Scientist: What surface does this minibinder cover on its target, nitrogen regulation protein NR(I) from Symmachiella dynata?

The target sequence is: MSMKPFCDRADTLIANYNTQHTVLIIDDDPDITLCLEMVLANYDVNVIRDYGGHFGAWDAAQNTPDVIITDIAMPNGDGQLVLQSVKSEQQTADIPVLVLTGQRDESLASQLRQLGAACILYKPVHYQSLLNEILKHVPLRKLHGAMANSNRT

The starting binder is: MDLFFRIMNAIARIVLEEFERSGLPANSRAGRKFKQEILRGAKEAFHEIYESASEEELERLFEALRRA

Modelled complex:
Amino acid sequence: MSMKPFCDRADTLIANYNTQHTVLIIDDDPDITLCLEMVLANYDVNVIRDYGGHFGAWDAAQNTPDVIITDIAMPNGDGQLVLQSVKSEQQTADIPVLVLTGQRDESLASQLRQLGAACILYKPVHYQSLLNEILKHVPLRKLHGAMANSNRT
Amino acid sequence: MDLFFRIMNAIARIVLEEFERSGLPANSRAGRKFKQEILRGAKEAFHEIYESASEEELERLFEALRRA
Repeated sequence: MSMKPFCDRADTLIANYNTQHTVLIIDDDPDITLCLEMVLANYDVNVIRDYGGHFGAWDAAQNTPDVIITDIAMPNGDGQLVLQSVKSEQQTADIPVLVLTGQRDESLASQLRQLGAACILYKPVHYQSLLNEILKHVPLRKLHGAMANSNRT
Repeated sequence: MDLFFRIMNAIARIVLEEFERSGLPANSRAGRKFKQEILRGAKEAFHEIYESASEEELERLFEALRRA
């Protein structure tokens, strides 16, 4: 018995055009989450912003974003929760997690890499550099006419 | 953590029900945005409660959401 190959080229092309990548940003500082969202506004991207590790972990599980940017130094001691939660679940373990931290501590950095952090970035944040790092992990498309676009926050 | 996730899942169910009443297509960018905006408001409200509420208050919230 042979499988009849079926190639639905039209469905594949439609999925590629309609597929919008998702970036999850987790930081208790609204300046960081809003500024990064503003930089991303010129790209065709769905941005989810969370201000706590529990919300971030829940959103990672529900939305399976293409990349996660998370702060480690969040209130209530849940700074590593997102990284641990994402990397412990098969559905999300492959999602790159970019960690933002104000602590230049090699022991912490080594621990975060061991937990599976794809990149460790240090505050203060240079948002164009962070955008460039995101683009290494997810192929975001630039939008034409973005100044009037619905991606504005 | 387990109760936190149960409450979030109950909120998400309610948001999905509101989405279904909206008539927006399931696989559309407008539908995704609708769900995200409703959920964002609910998350902000829950965040304010979660930091100060007792476990008993959170359990009561879960039961109320489950029945909604």

Colleague: Two binder helices cover a target helix bearing His54, Phe55 and Trp58, and the neighboring strand from Asn46 to Asp50. Every structure here, and every rise, fall or standstill in binding, is computed rather than measured.

Scientist: Take the starting binder as the template, our best design so far. Its Leu39 rests against the target's Trp58. Is predicted binding enhanced by methionine in place of Leu39?

Colleague: No, essentially unaltered. Methionine lies against the same ring, apparently a fair exchange of one hydrophobic side chain for another. The template stays.

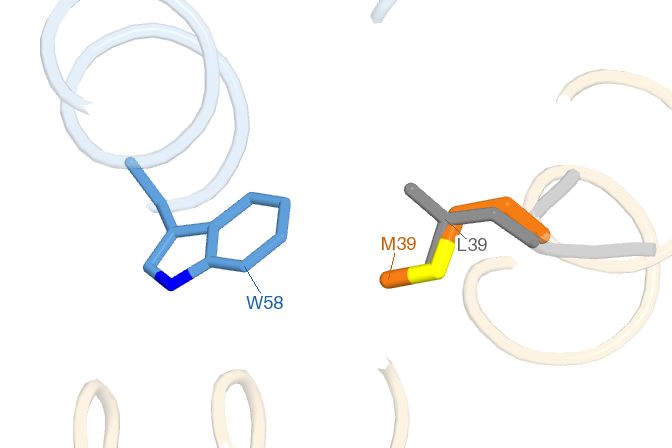
Methionine in place of Leu39 beside the target's Trp58, with the old side chain gray, the new one orange and target residues blue. Dashes in these pictures mark polar contacts in a single prediction; only those that persist from model to model count as bonds in the text.

Scientist: The next mutant has glutamine in place of Asn9, arginine in place of Lys43 and proline in place of Phe46. Asn9 hydrogen-bonds to the target's Trp58, Lys43 forms salt bridges with its Asp50 and Asp59, and both Lys43 and Phe46 touch its Phe55. Gain, loss or no change?

Colleague: A large predicted loss, with no reliable placement of the binder. Proline removes an aromatic contact and probably disrupts the second helix, but the substitutions cannot be judged separately.

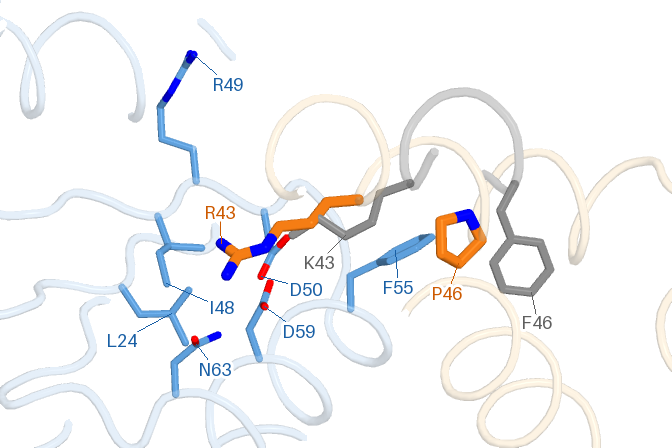
Arginine in place of Lys43 and proline in place of Phe46, overlaid on the template's pose near the target's Asp50, Phe55 and Asp59.

Scientist: Consider asparagine in place of Gln36, leucine in place of Arg40 and arginine in place of Glu55. Of these binder residues, only Gln36 has a steady contact, a hydrogen bond to the target's Asn46. Would they be worth keeping?

Colleague: Yes, predicted binding improves, and this becomes the template. The binder shifts. Asn36 keeps that bond and adds one to the target's Val47 backbone, while Leu40 settles against its Arg49 and Tyr51. The binder's Lys43 gains a hydrogen bond to the Arg49 backbone and packing against Asp50; its Arg55 makes no lasting contact. A closer fit along the strand may explain the gain, though no single substitution can claim it.

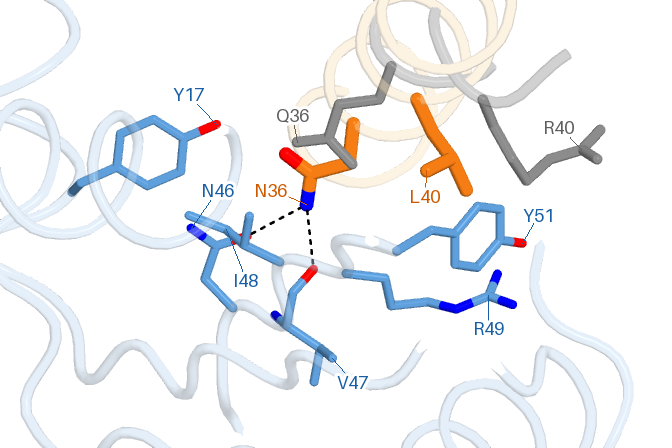
Asparagine in place of Gln36 and leucine in place of Arg40, with the target's Asn46, Val47, Arg49 and Tyr51.

Scientist: The binder's Ala12 sits against the target's Trp58. Does arginine in place of Ala12 enhance binding?

Colleague: No, the prediction is diminished binding, so alanine stays. Arginine still touches the ring, but the binder's Arg32 loses its packing against the target's Asn46. The larger side chain may nudge the binder out of position.

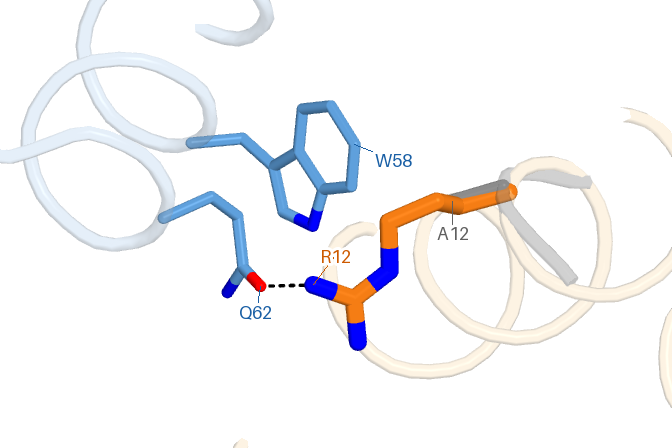
Arginine in place of Ala12, near the target's Trp58 and Gln62.

Scientist: Gain, loss or no change from aspartate in place of Asn9, the binder's hydrogen-bond partner for the target's Trp58?

Colleague: No change is predicted, and the template stands. The bond survives, plausibly because either side chain offers an oxygen to the ring's NH. Elsewhere, the binder's Met1 gains contact with the target's His54, while its Arg32 and Lys43 stop packing against Asn46 and Asp50, respectively.

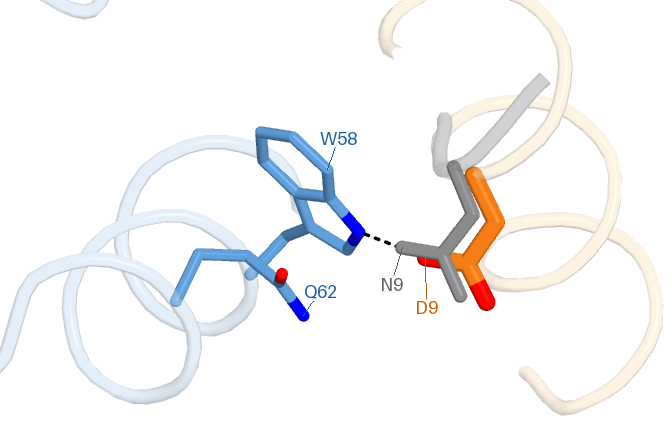
Aspartate in place of Asn9, with the target's Trp58 and Gln62.

Scientist: Suppose we put leucine in place of Phe5, aspartate in place of Ala12 and leucine in place of Asn36. Phe5 touches the target's Ala57 and Trp58, Ala12 also meets Trp58, and Asn36 hydrogen-bonds to its Asn46 and Val47. Worth adopting?

Colleague: No, predicted binding declines steeply, and no convincing complex emerges. Leucine's side chain cannot make Asn36's hydrogen bonds, and the other substitutions remove a ring and introduce a charge beside the tryptophan. Any of these could contribute.

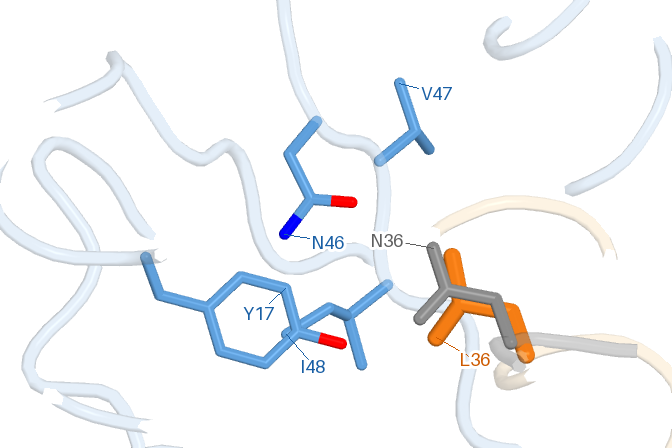
Leucine in place of Asn36, overlaid on the template's pose by the target's Asn46 and Val47.

Scientist: Another mutant has glutamine in place of Arg32, isoleucine in place of Asn36 and glutamine in place of Lys43. Arg32 contacts the target's Gln20, Asp44 and Asn46; Asn36 bonds to its strand; Lys43 engages its Arg49, Asp50, Phe55 and Asp59. Is binding enhanced?

Colleague: No, it is predicted to be greatly diminished, with the binder's position uncertain. Glutamine cannot form the salt bridges, nor isoleucine the side-chain hydrogen bonds. That suggests this polar network matters, without showing which part matters most.

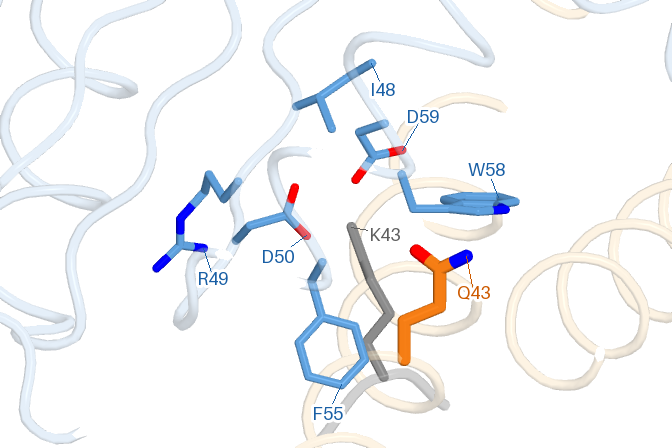
Glutamine in place of Lys43, overlaid on the template's pose among the target's Arg49, Asp50, Phe55 and Asp59.

Scientist: The binder's Met8 nestles against the target's Phe55 and Trp58. Gain, loss or no change from arginine in place of Met8?

Colleague: A large computed loss, leaving no dependable binding pose. Methionine suits this hydrophobic spot, whereas arginine would probably have to bury its charge there at the cost of shedding water.

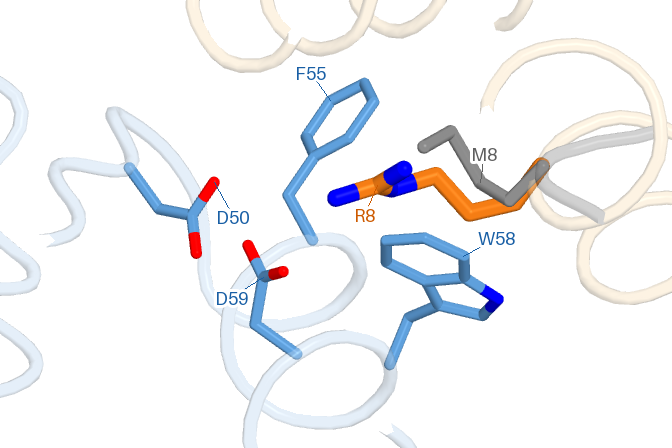
Arginine in place of Met8, overlaid on the template's pose beside the target's Phe55 and Trp58.

Scientist: The binder's Phe4 leans on the target's His54 and Phe55. Would glutamine in place of Phe4 be worth keeping?

Colleague: No, predicted binding falls sharply, and the binder cannot be placed with confidence. A polar amide is likely a poor replacement for a broad nonpolar face against those rings.

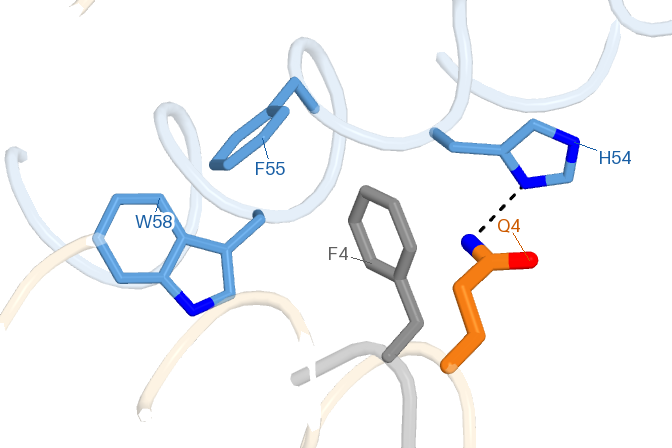
Glutamine in place of Phe4, with the target's His54, Phe55 and Trp58.

Scientist: Back to the binder's Ala12, against the target's Trp58. Is binding enhanced by isoleucine in place of Ala12?

Colleague: No, it is greatly diminished in the prediction, which finds no trustworthy arrangement. Being hydrophobic is apparently not enough. Isoleucine branches right beside the backbone, where space may be tight, and it favors helices less than alanine does.

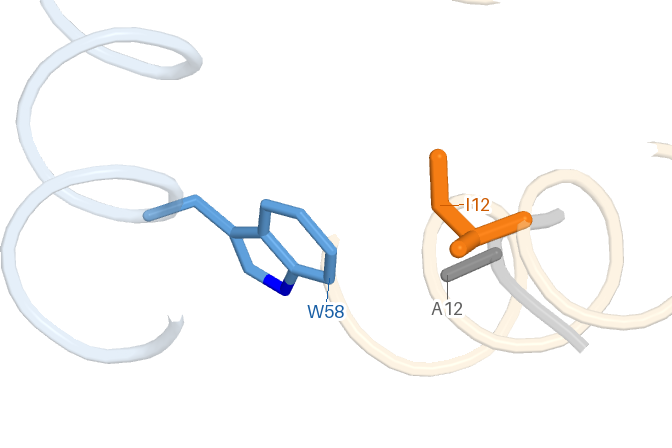
Isoleucine in place of Ala12, beside the target's Trp58.

Scientist: What about valine in place of Ala12, methionine in place of Leu16 and tryptophan in place of Tyr50? Ala12 touches the target's Trp58, Leu16 has no regular partner, and Tyr50 only grazes the target's His54. Gain, loss or no change?

Colleague: A large predicted loss. All three positions keep much the same contacts, though the binder's Lys43 loses its bond to the target's Arg49 backbone. Valine branches like isoleucine, which makes it a suspect, but the other substitutions may share responsibility.

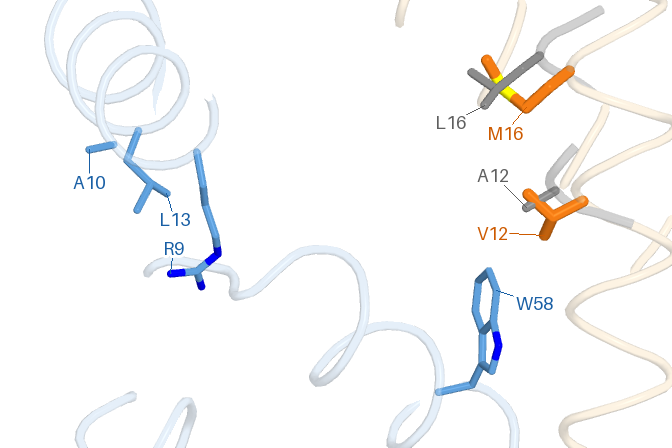
Valine in place of Ala12 and methionine in place of Leu16, with the target's Arg9, Ala10, Leu13 and Trp58.

Scientist: Now take asparagine in place of Phe4, tryptophan in place of Glu20 and methionine in place of Phe46. Both phenylalanines touch the target's Phe55, Phe4 also meets its His54, and Glu20 has no steady contact. Worth keeping?

Colleague: No, modelled binding declines greatly. Asn4 merely brushes the target's His54, and Trp20 its Pro5. Met46 still meets Phe55, but the binder's His47 no longer does, while its Met8 picks up His54. Thinner coverage of Phe55 is a plausible cause, consistent with glutamine at position 4, although nothing is isolated here.

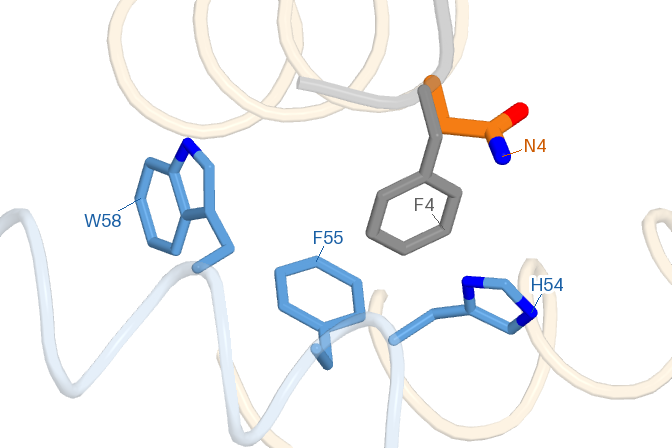
Asparagine in place of Phe4, with the target's His54, Phe55 and Trp58.

Scientist: The template now carries Asn36, Leu40 and Arg55, and its Leu39 still touches the target's Trp58. Does methionine in place of Leu39 enhance binding in this setting?

Colleague: Yes, predicted binding is enhanced, and this mutant becomes the template. Methionine touches the same tryptophan, so the contacts do not explain the gain. Perhaps its flexibility suits the shifted pose; a substitution that is neutral in one background can help in another.

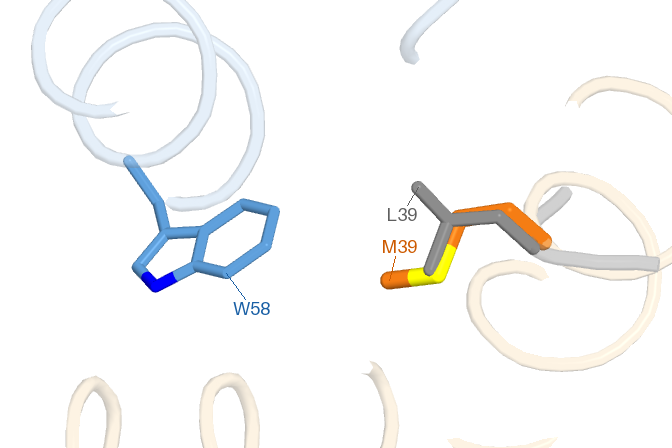
Methionine in place of Leu39, against the target's Trp58.

Scientist: The binder's His47 lies against the target's Phe55. Gain, loss or no change from arginine in place of His47?

Colleague: A predicted gain, and it joins the template. Arginine keeps the contact, and its long chain may cover the ring while leaving the charge exposed to water. Farther away, the binder's Arg32 gains packing against the target's Gln20, and its Lys33 loses a bond to the Asn151 backbone, so the cause is uncertain.

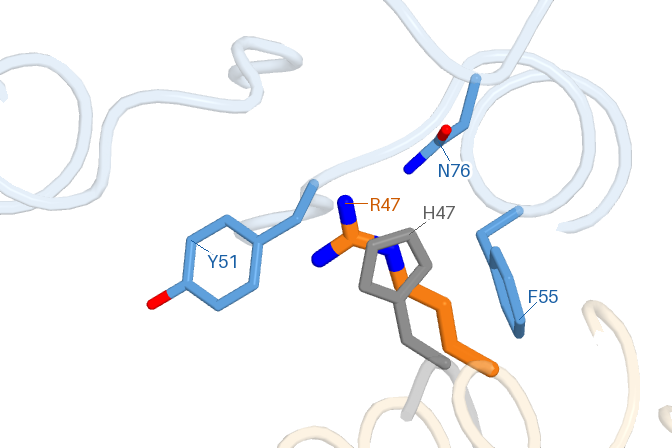
Arginine in place of His47, with the target's Tyr51, Phe55 and Asn76.

Scientist: Consider lysine in place of Ala12, histidine in place of Arg32 and alanine in place of Lys33. Ala12 meets the target's Trp58, Arg32 hydrogen-bonds to its Gln20 and packs against Gln20 and Asn46, and Lys33 skims its Asn151 and Thr153. Would these be worth adopting?

Colleague: No, predicted binding declines. Lys12 keeps the tryptophan contact and adds a hydrogen bond to the target's Gln62, and the binder's Phe5 gains Ala57. His32 retains the hydrogen bond and the Asn46 contact but stops packing against Gln20, and Ala33 has no steady partner. Crowding at position 12 or histidine's shorter reach may outweigh the additions.

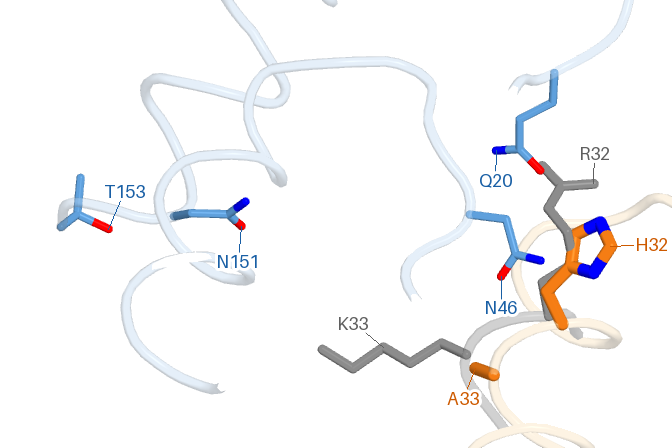
Histidine in place of Arg32 and alanine in place of Lys33, with the target's Gln20, Asn46, Asn151 and Thr153.

Scientist: This template's Asn9 still hydrogen-bonds to the target's Trp58. Is binding enhanced here by aspartate in place of Asn9?

Colleague: No, again essentially unaltered in the prediction, so asparagine stays. The bond persists, and the binder's Phe5 gains contact with the target's Ala57. Accepting a hydrogen bond seems to matter more here than charge.

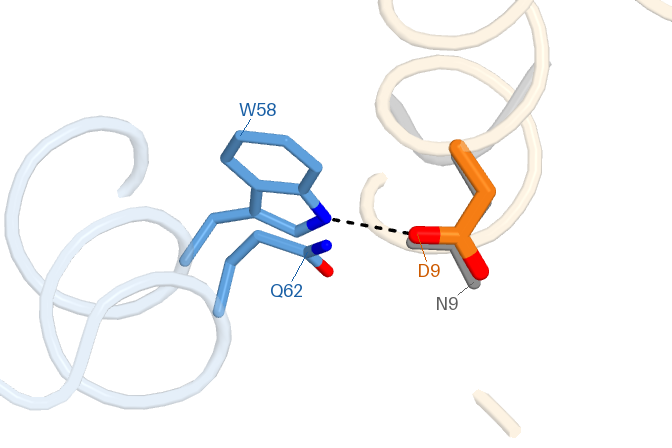
Aspartate in place of Asn9, near the target's Trp58 and Gln62.

Scientist: Which design is best overall?

Colleague: The one carrying Asn36, Met39, Leu40, Arg47 and Arg55. Its modelled interface is confident, and it is predicted to bind far better than the starting binder.

Its sequence is: MDLFFRIMNAIARIVLEEFERSGLPANSRAGRKFKNEIMLGAKEAFREIYESASREELERLFEALRRA

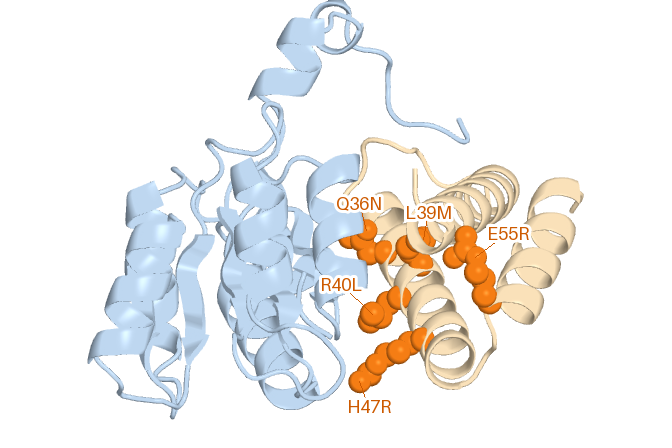
The whole final complex, with the target pale blue, the binder pale orange and side chains that differ from the start as orange spheres.

Scientist: So what does this target want from a binder?

Colleague: The predictions favor a largely nonpolar cover for the target's His54, Phe55 and Trp58, supplied by the binder's Phe4, Phe5, Met8, Met39 and Phe46, with Arg47 alongside. Against Trp58, they favor a small alanine at binder position 12 and a hydrogen-bond acceptor, asparagine or aspartate, at 9.

Along the target's strand, they favor the binder's Arg32 reaching Gln20 and Asn46, its Asn36 bonding to Asn46 and the Val47 backbone, its Leu40 against Arg49 and Tyr51, and its positive Lys43 pairing with Asp50 and Asp59. The evidence for these, and for Phe5 and Phe46, comes only from combined substitutions.

They argue against polar or charged replacements at binder positions 4 and 8, bulky or branched side chains at 12 and, more tentatively, proline in the second helix or stripping away the polar contacts along the strand.